The target is the bacterial iron donor protein CyaY.

Target sequence: MSSEGISERDFERAADDTLRLLERALDGVDGLEVDLQMGVLTVEFGDGTKYVINSHRAARQIWMAAERTAWHFDPREGGARWQASKDGAELWTTVEGVLSRKLGSPVELPR

Starting nanobody, numbered sequentially: QVQLVESGGGLVQPGRSLRLSCAASGYNFSHFVMAWYRQAPGKQRELVASISMSDGSFYADSVKGRFTISRDNGKNTVYLQMNSLKPEDTAVYYCNVINSPYWGQGTQVTVSS

Predicted starting complex, target first:
């Protein structure tokens, strides 16, 4: 029964952990500034472009806005993994992809 | 880089308890989400329990009410207290940092009469 639908409390805890871990990983990447406030992770580049990764409590998802598009990630295994609703793309890999394209060089985040 | 050593497994009868330990070196567990996984023969590795950086815990349905994850940041150690063990709990148990590709050797738990 409880393998479907993560509780609000479990979601909030897992999303907060995930955003904090992403912030720490991003802080080590040259060419951007990162900030996490109130569940919203903002990545700003030298040209003033901002990418946003945030938790969305009602949807039980992590959302990312980048490259004039959006991704909606569902939690798996209590938030140990996050996969896009439409195609199963993994959150960390997707973040690496958008950063690599924006910065013009490969980005691998420390996991 | 983290080095993880699981211990505390063994052969026990159904209904008994075991406490698993996971020790790390070169790593501060308080800065990570820690988890226990298990893998039975012929099955995929599955998450059993995880503990948040704020010490909240999550459990797989199959172990809720029987297993408790905890940690002692002073000893840099994570525990899994396993009560009311069942034959279905037989597996190699691994601890890991969430999102980490690094795995230890695991510790075997066998529940059999």
């Amino acid at each position: 029964m409880s393998s479907e639908g993560i509780s609000e409390r479990d979601f909030e805890r897992a999303a907060d952990d995930t955003l904090r871990l992403l912030e720490r990983a991003l802080d080590g990447v040259d060419g951007l500034e990162v900030d996490l406030q109130m569940g919203v992770l903002t990545v700003e580049f030298g040209d003033g472009t901002k990418y946003v990764i945030n938790s969305h409590r009602a949807a039980r998802q992590i959302w990312m806005a980048a490259e004039r598009t959006a991704w909606h990630f569902d939690p798996r295994e209590g938030g140990a993994r996050w996969q896009a609703s439409k195609d199963g793309a993994e959150l960390w890999t997707t973040v690496e992809g958008v950063l690599s394209r924006k910065l013009g060089s490969p980005v691998e985040l420390p996991r | 880089q983290v080095q993880l050593v699981e211990s505390g497994g063994g052969l026990v009868q159904p209904g008994r308890s075991l406490r698993l330990s996971c020790a790390a070196s070169g790593y501060n567990f308080s800065h990570f989400v820690m988890a226990w996984y298990r893998q039975a023969p012929g099955k995929q590795r599955e998450l059993v329990a995880s503990i948040s950086m704020s010490d909240g815990s999550f459990y797989a349905d199959s172990v809720k009410g029987r297993f408790t994850i905890s940690r002692d940041n002073g000893k840099n150690t994570v525990y899994l207290q396993m009560n009311s063990l069942k034959p279905e709990d037989t597996a190699v148990y691994y601890c890991n940092v969430i999102n980490s590709p690094y795995w230890g050797q695991g510790t075997q738990v066998t529940v059999s009469s």

All structures and binding changes here come from a model's predictions for each variant, and none was measured.

The first trial was G56→N in the binder's CDR2, where the glycine only grazed target R13. The predicted effect was negative. The variant could not be placed reliably on the target, so no contacts explain the loss, and the starting design remained the parent.

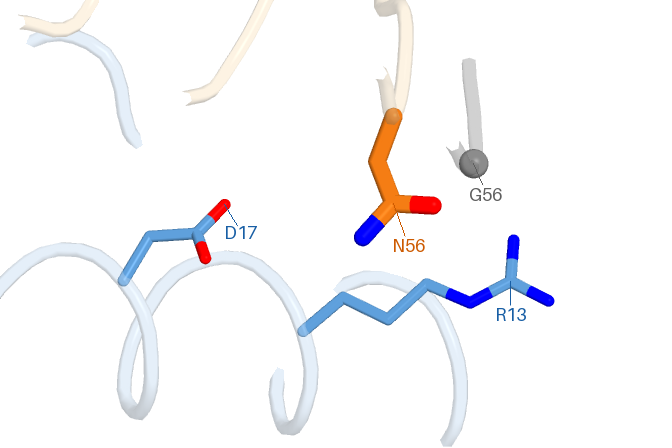
G56→N near target R13 and D17, with the old side chain in gray, the new one in orange and target residues in blue. Dashes in these pictures mark polar contacts in a single prediction; a bond that most other predictions lack is treated as absent in the text.

Trial 2 combined S52→F + G56→Y in CDR2. S52 had rested against target R13 and hydrogen-bonded to D17, while G56 offered little contact. Predicted affinity rose, and this became the parent. F52 lay against target A14, D17, G79 and A80, while Y56 met D10, R13 and A14 and hydrogen-bonded to the G78 backbone. The rings may have helped by bridging the target's helix and neighboring loop, though this trial could not credit either alone.

Other contacts shifted too. Binder Y37 gained a hydrogen bond to target E77, and the backbones of binder M53 and S54 bonded to target D17. Binder V33, M53 and S57 lost their respective contacts with target D17, R20 and R13.

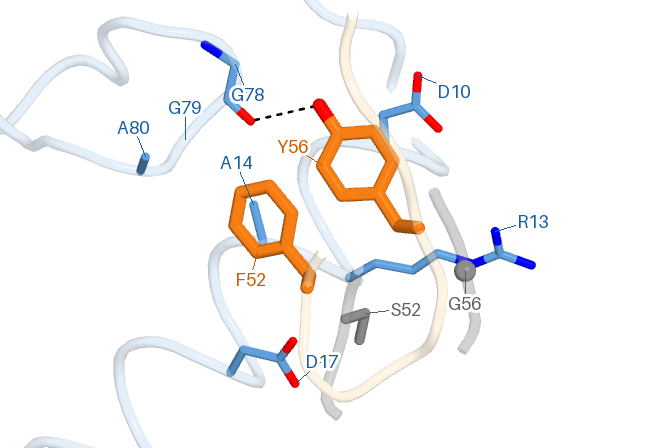
S52→F + G56→Y with target D10, R13, A14, D17 and G78 to A80.

Trial 3 paired F58→I + N99→Q. F58 in CDR2 had leaned on target E77 and G78, and N99 in CDR3 had brushed target A80, R81, W92 and R111. The result was a large predicted loss, with no dependable binding geometry. Removing the ring was a plausible cause, but the glutamine's share could not be separated.

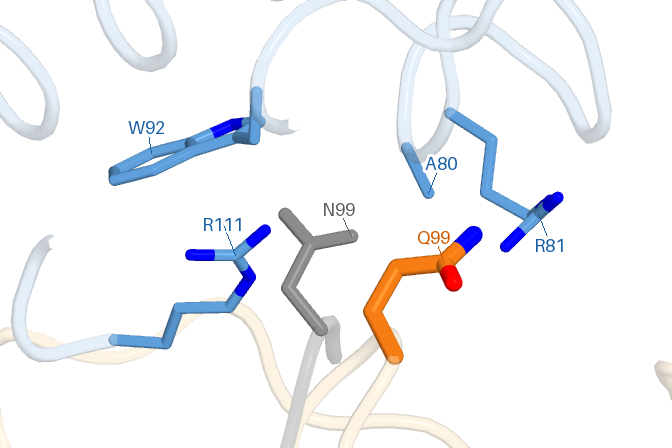
N99→Q, overlaid on the parent's pose, with target A80, R81, W92 and R111.

In trial 4, V33→I lengthened a CDR1 side chain that only just reached target L21. This was predicted to be advantageous and was carried forward. I33 now sat against L21, suggesting that the extra carbon closed a small hydrophobic gap.

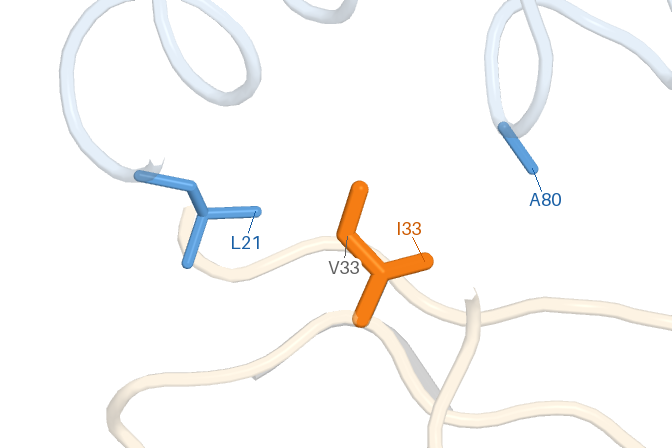
V33→I beside target L21 and A80.

Trial 5, F52→L + Y56→L, replaced both rings spanning the target's helix and its G78 to A80 stretch. The variant was predicted to bind far worse. L52 kept target A14 and A80 but lost D17 and G79, and L56 kept only D10 and R13. New contacts from binder F32 to target R24 and binder I33 to target A80 did not compensate. Leucine is hydrophobic, but it probably lacked the reach and flat face of the rings.

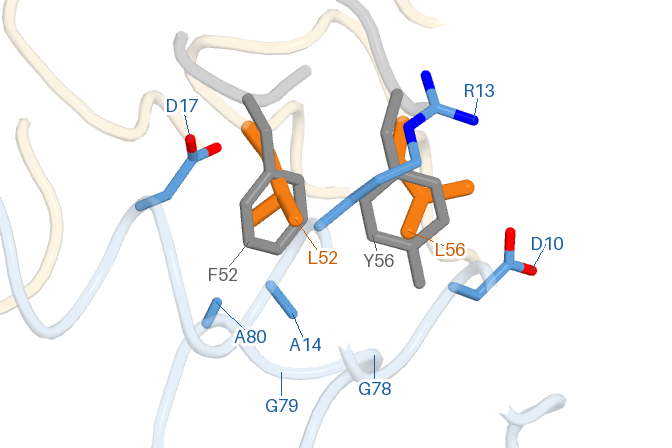
F52→L + Y56→L with target D10, R13, A14, D17 and G78 to A80.

F52→V, in trial 6, changed only the residue touching target A14, D17, G79 and A80. Predicted affinity fell sharply, and the model found no convincing complex. A short, branched valine presumably could not span the distance from helix to loop.

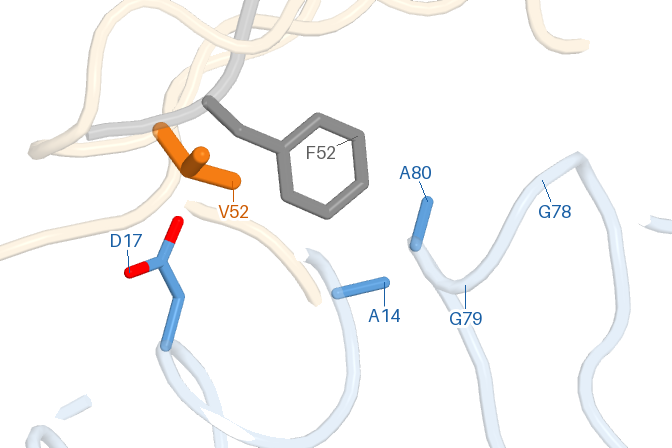
F52→V among target A14, D17, G79 and A80.

Trial 7 made Y56→L alone, replacing the tyrosine that touched target D10, R13 and A14 and bonded to G78. The predicted effect was negative. L56 kept the helix contacts and binder I33 gained target A80, but the G78 hydrogen bond was gone, a likely cause of the loss. The drop was smaller than in trial 5, implying that F52→L had added its own cost there.

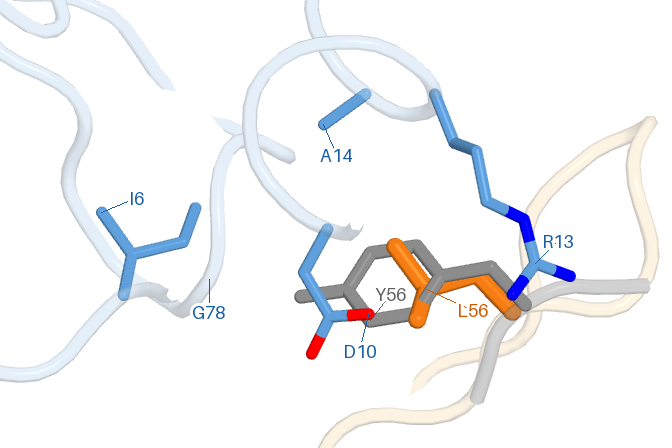
Y56→L with target I6, D10, R13, A14 and G78.

Trial 8 was F52→S + Y56→F, removing the ring next to target A14 and A80 and the hydroxyl from the residue bonded to target G78. The pair was predicted to be severely damaging and gave no trustworthy pose. That fit a need for bulk at 52 and a hydrogen bond from 56, without showing how much each mattered.

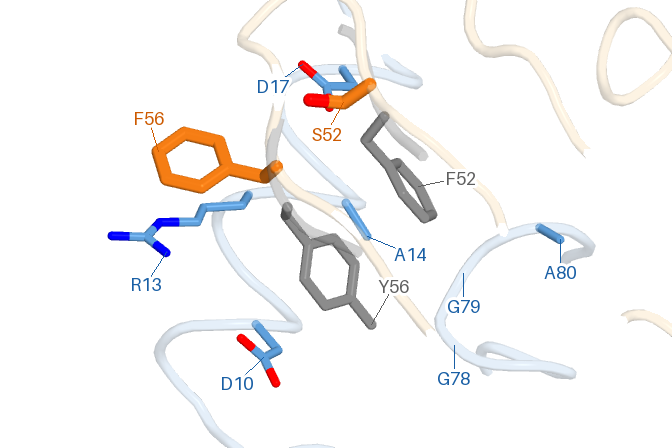
F52→S + Y56→F with target D10, R13, A14, D17 and G78 to A80.

In trial 9, Y56→A left a methyl group where tyrosine had met target D10, R13, A14 and G78. A large predicted loss followed, and the binder's placement became uncertain. Since leucine had cost less, covering the helix probably mattered in addition to the hydrogen bond.

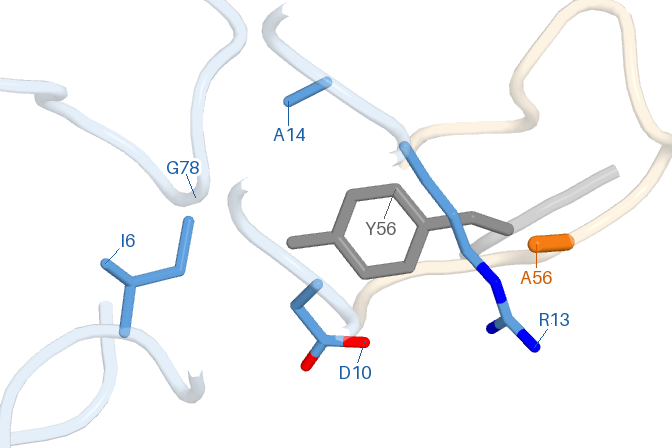
Y56→A near target I6, D10, R13, A14 and G78.

Trial 10 applied F58→L to the ring lying on target E77 and G78. This variant was predicted to bind much worse and had no well-defined pose. Glycine leaves the target's backbone exposed, and a flat ring may fit that surface better than a branched side chain, consistent with trial 3.

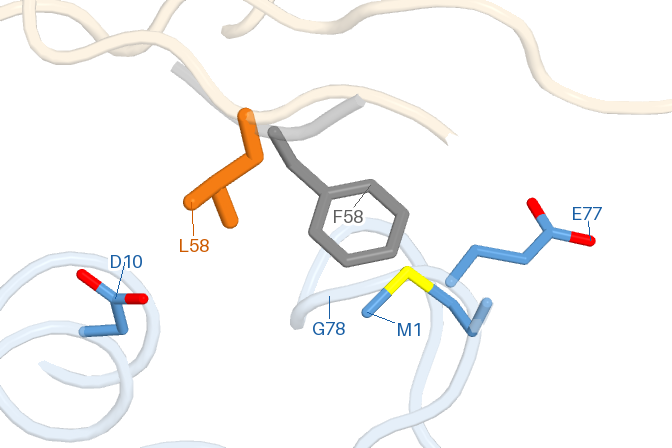
F58→L with target M1, D10, E77 and G78.

With I33→G, trial 11 removed the side chain contacting target L21. Predicted affinity dropped steeply, and no reliable complex emerged. The order of isoleucine over valine, and far over glycine, suggested that this site rewarded hydrophobic filling.

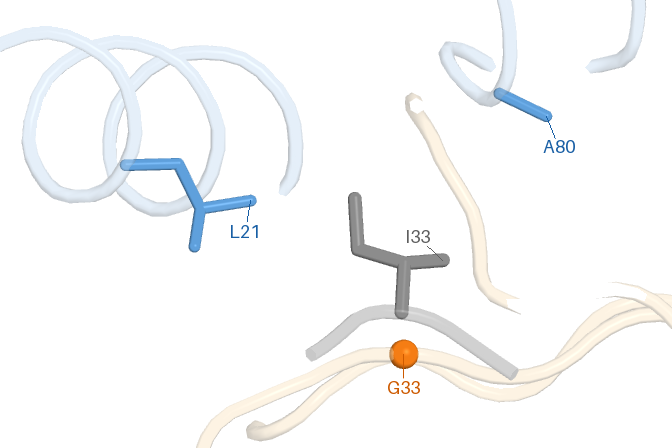
I33→G beside target L21 and A80.

Trial 12, F58→Y, added a hydroxyl to the ring on target E77 and G78. It was predicted to be tolerated, with essentially no change, and the parent kept F58. Y58 made the same contacts, so the ring appeared to be the useful part.

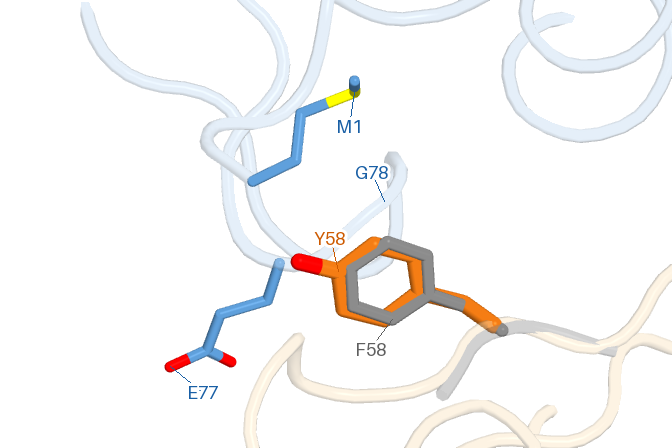
F58→Y with target M1, E77 and G78.

In trial 13, F32→G removed a CDR1 ring that had only glancing contact with target L21, R24 and R111. The predicted effect was positive, making this the new parent. G32 merely skimmed L21, and binder H31 lost its backbone hydrogen bond to target R24, so the contacts did not explain the gain. Glycine may have let the loop settle more comfortably.

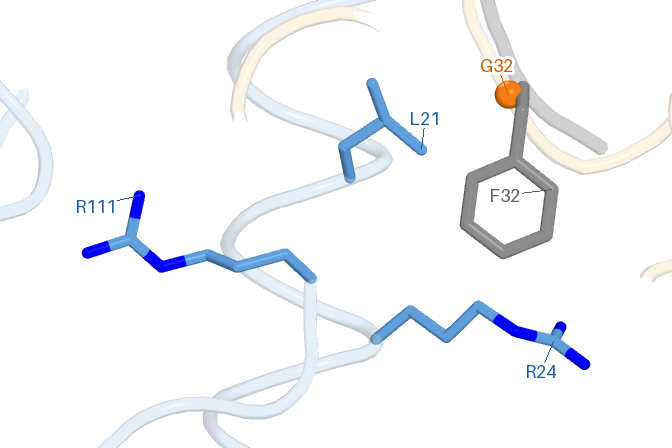
F32→G near target L21, R24 and R111.

Trial 14 introduced M53→P in CDR2. The methionine had touched target D17 and L21 and made a backbone hydrogen bond to D17. Predicted affinity rose, and the substitution was kept. P53 retained both contacts without the bond, as expected for a residue with no backbone NH. Binder Y56 lost some packing against target G78, while binder Y27 came to rest on target R111 and hydrogen-bonded to its backbone. Proline may have stiffened CDR2 in a suitable shape, and the new Y27 contact may also have contributed.

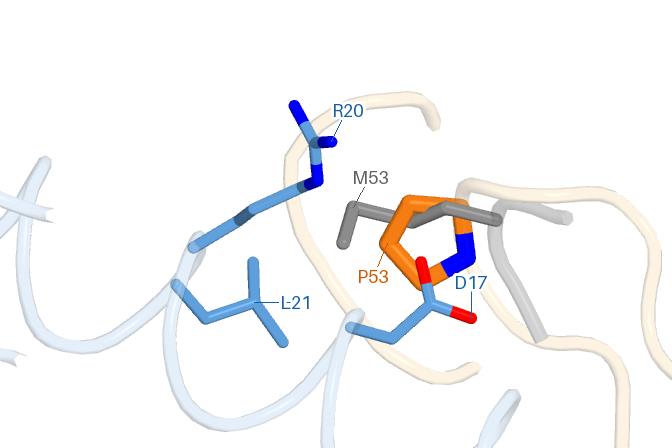
M53→P with target D17, R20 and L21.

Trial 15 made F58→L in this updated parent, where the ring still covered target E77 and G78. It was predicted to be highly damaging. This time a pose was available, in which L58 touched G78 but had lost E77, supporting the idea that a ring was needed to cover both.

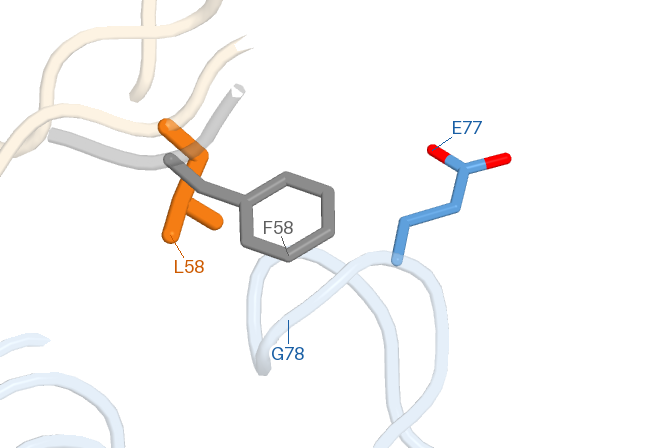
F58→L beside target E77 and G78.

In trial 16, Y27→L replaced the CDR1 tyrosine that lay against target R111 and bonded to its backbone. The variant was predicted to bind worse. L27 made no consistent target contact, probably because leucine is shorter and its side chain cannot form a hydrogen bond.

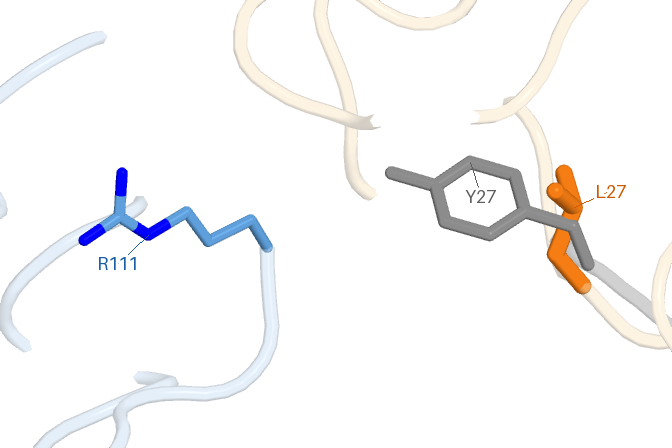
Y27→L near target R111.

P53→L, in trial 17, exchanged the proline next to target D17 and L21. Predicted affinity fell. L53 touched both residues and even restored the backbone hydrogen bond to D17, so its contacts did not account for the decline. With methionine and leucine both behind proline, backbone restraint seemed the likelier explanation.

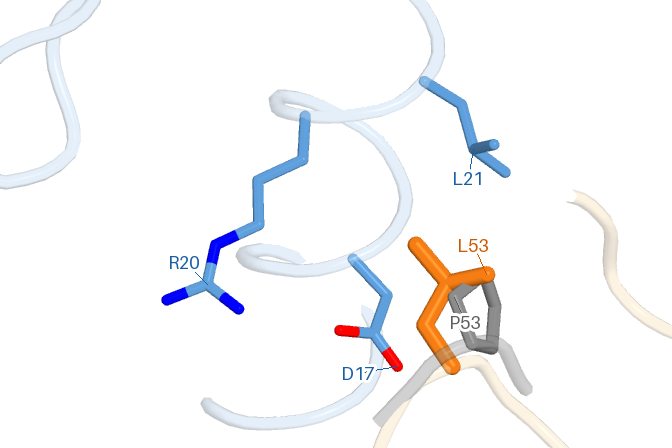
P53→L with target D17, R20 and L21.

Trial 18 was Y27→N, putting a small polar residue in place of the tyrosine on target R111. The outcome was a predicted loss. N27 had no lasting contact with the target, suggesting that hydrogen-bonding ability was of little use without tyrosine's reach.

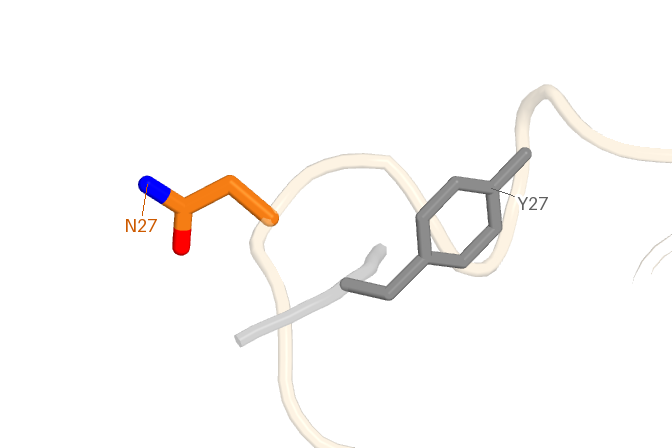
Y27→N, with the parent overlaid on the new pose and no target residue close enough to draw.

The best design was the one from trial 14, carrying F32→G + V33→I + S52→F + M53→P + G56→Y. It was predicted to bind far better than the starting nanobody, with a confidently modelled interface.

Final sequence: QVQLVESGGGLVQPGRSLRLSCAASGYNFSHGIMAWYRQAPGKQRELVASIFPSDYSFYADSVKGRFTISRDNGKNTVYLQMNSLKPEDTAVYYCNVINSPYWGQGTQVTVSS

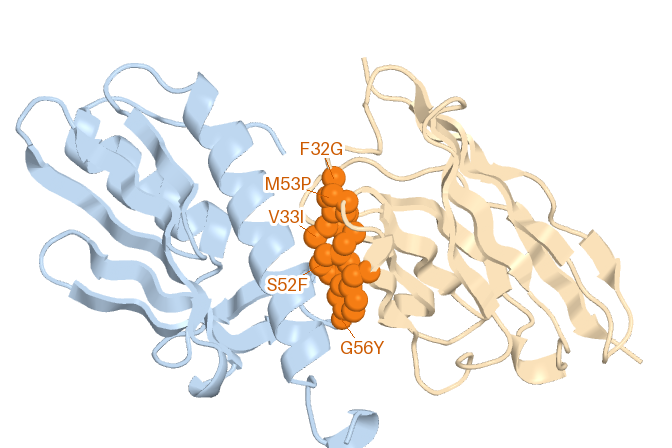
The final complex, with the target in pale blue, the binder in pale orange and the side chains that differ from the start as orange spheres.

Against CyaY, the predictions favored an aromatic CDR2: phenylalanine at 52 between target A14 and A80, tyrosine at 56 covering the helix and bonding to target G78, and phenylalanine or tyrosine at 58 over target E77 and G78. They also favored proline at 53 and isoleucine at 33 beside target L21, glycine over phenylalanine at 32, and tyrosine at 27 reaching target R111.

Other modelled contacts supported this core, though none was tested by a single substitution. Binder H31 met target R24, framework Y37 and L47 met target E77, binder S54 bonded to target D17, and binder I98 and N99 engaged the target's A80 and R81 strand.

The predictions argued against small or aliphatic replacements for the rings at 27, 52, 56 and 58, against glycine at 33, and against trading the proline at 53 for leucine, even though that restored a hydrogen bond.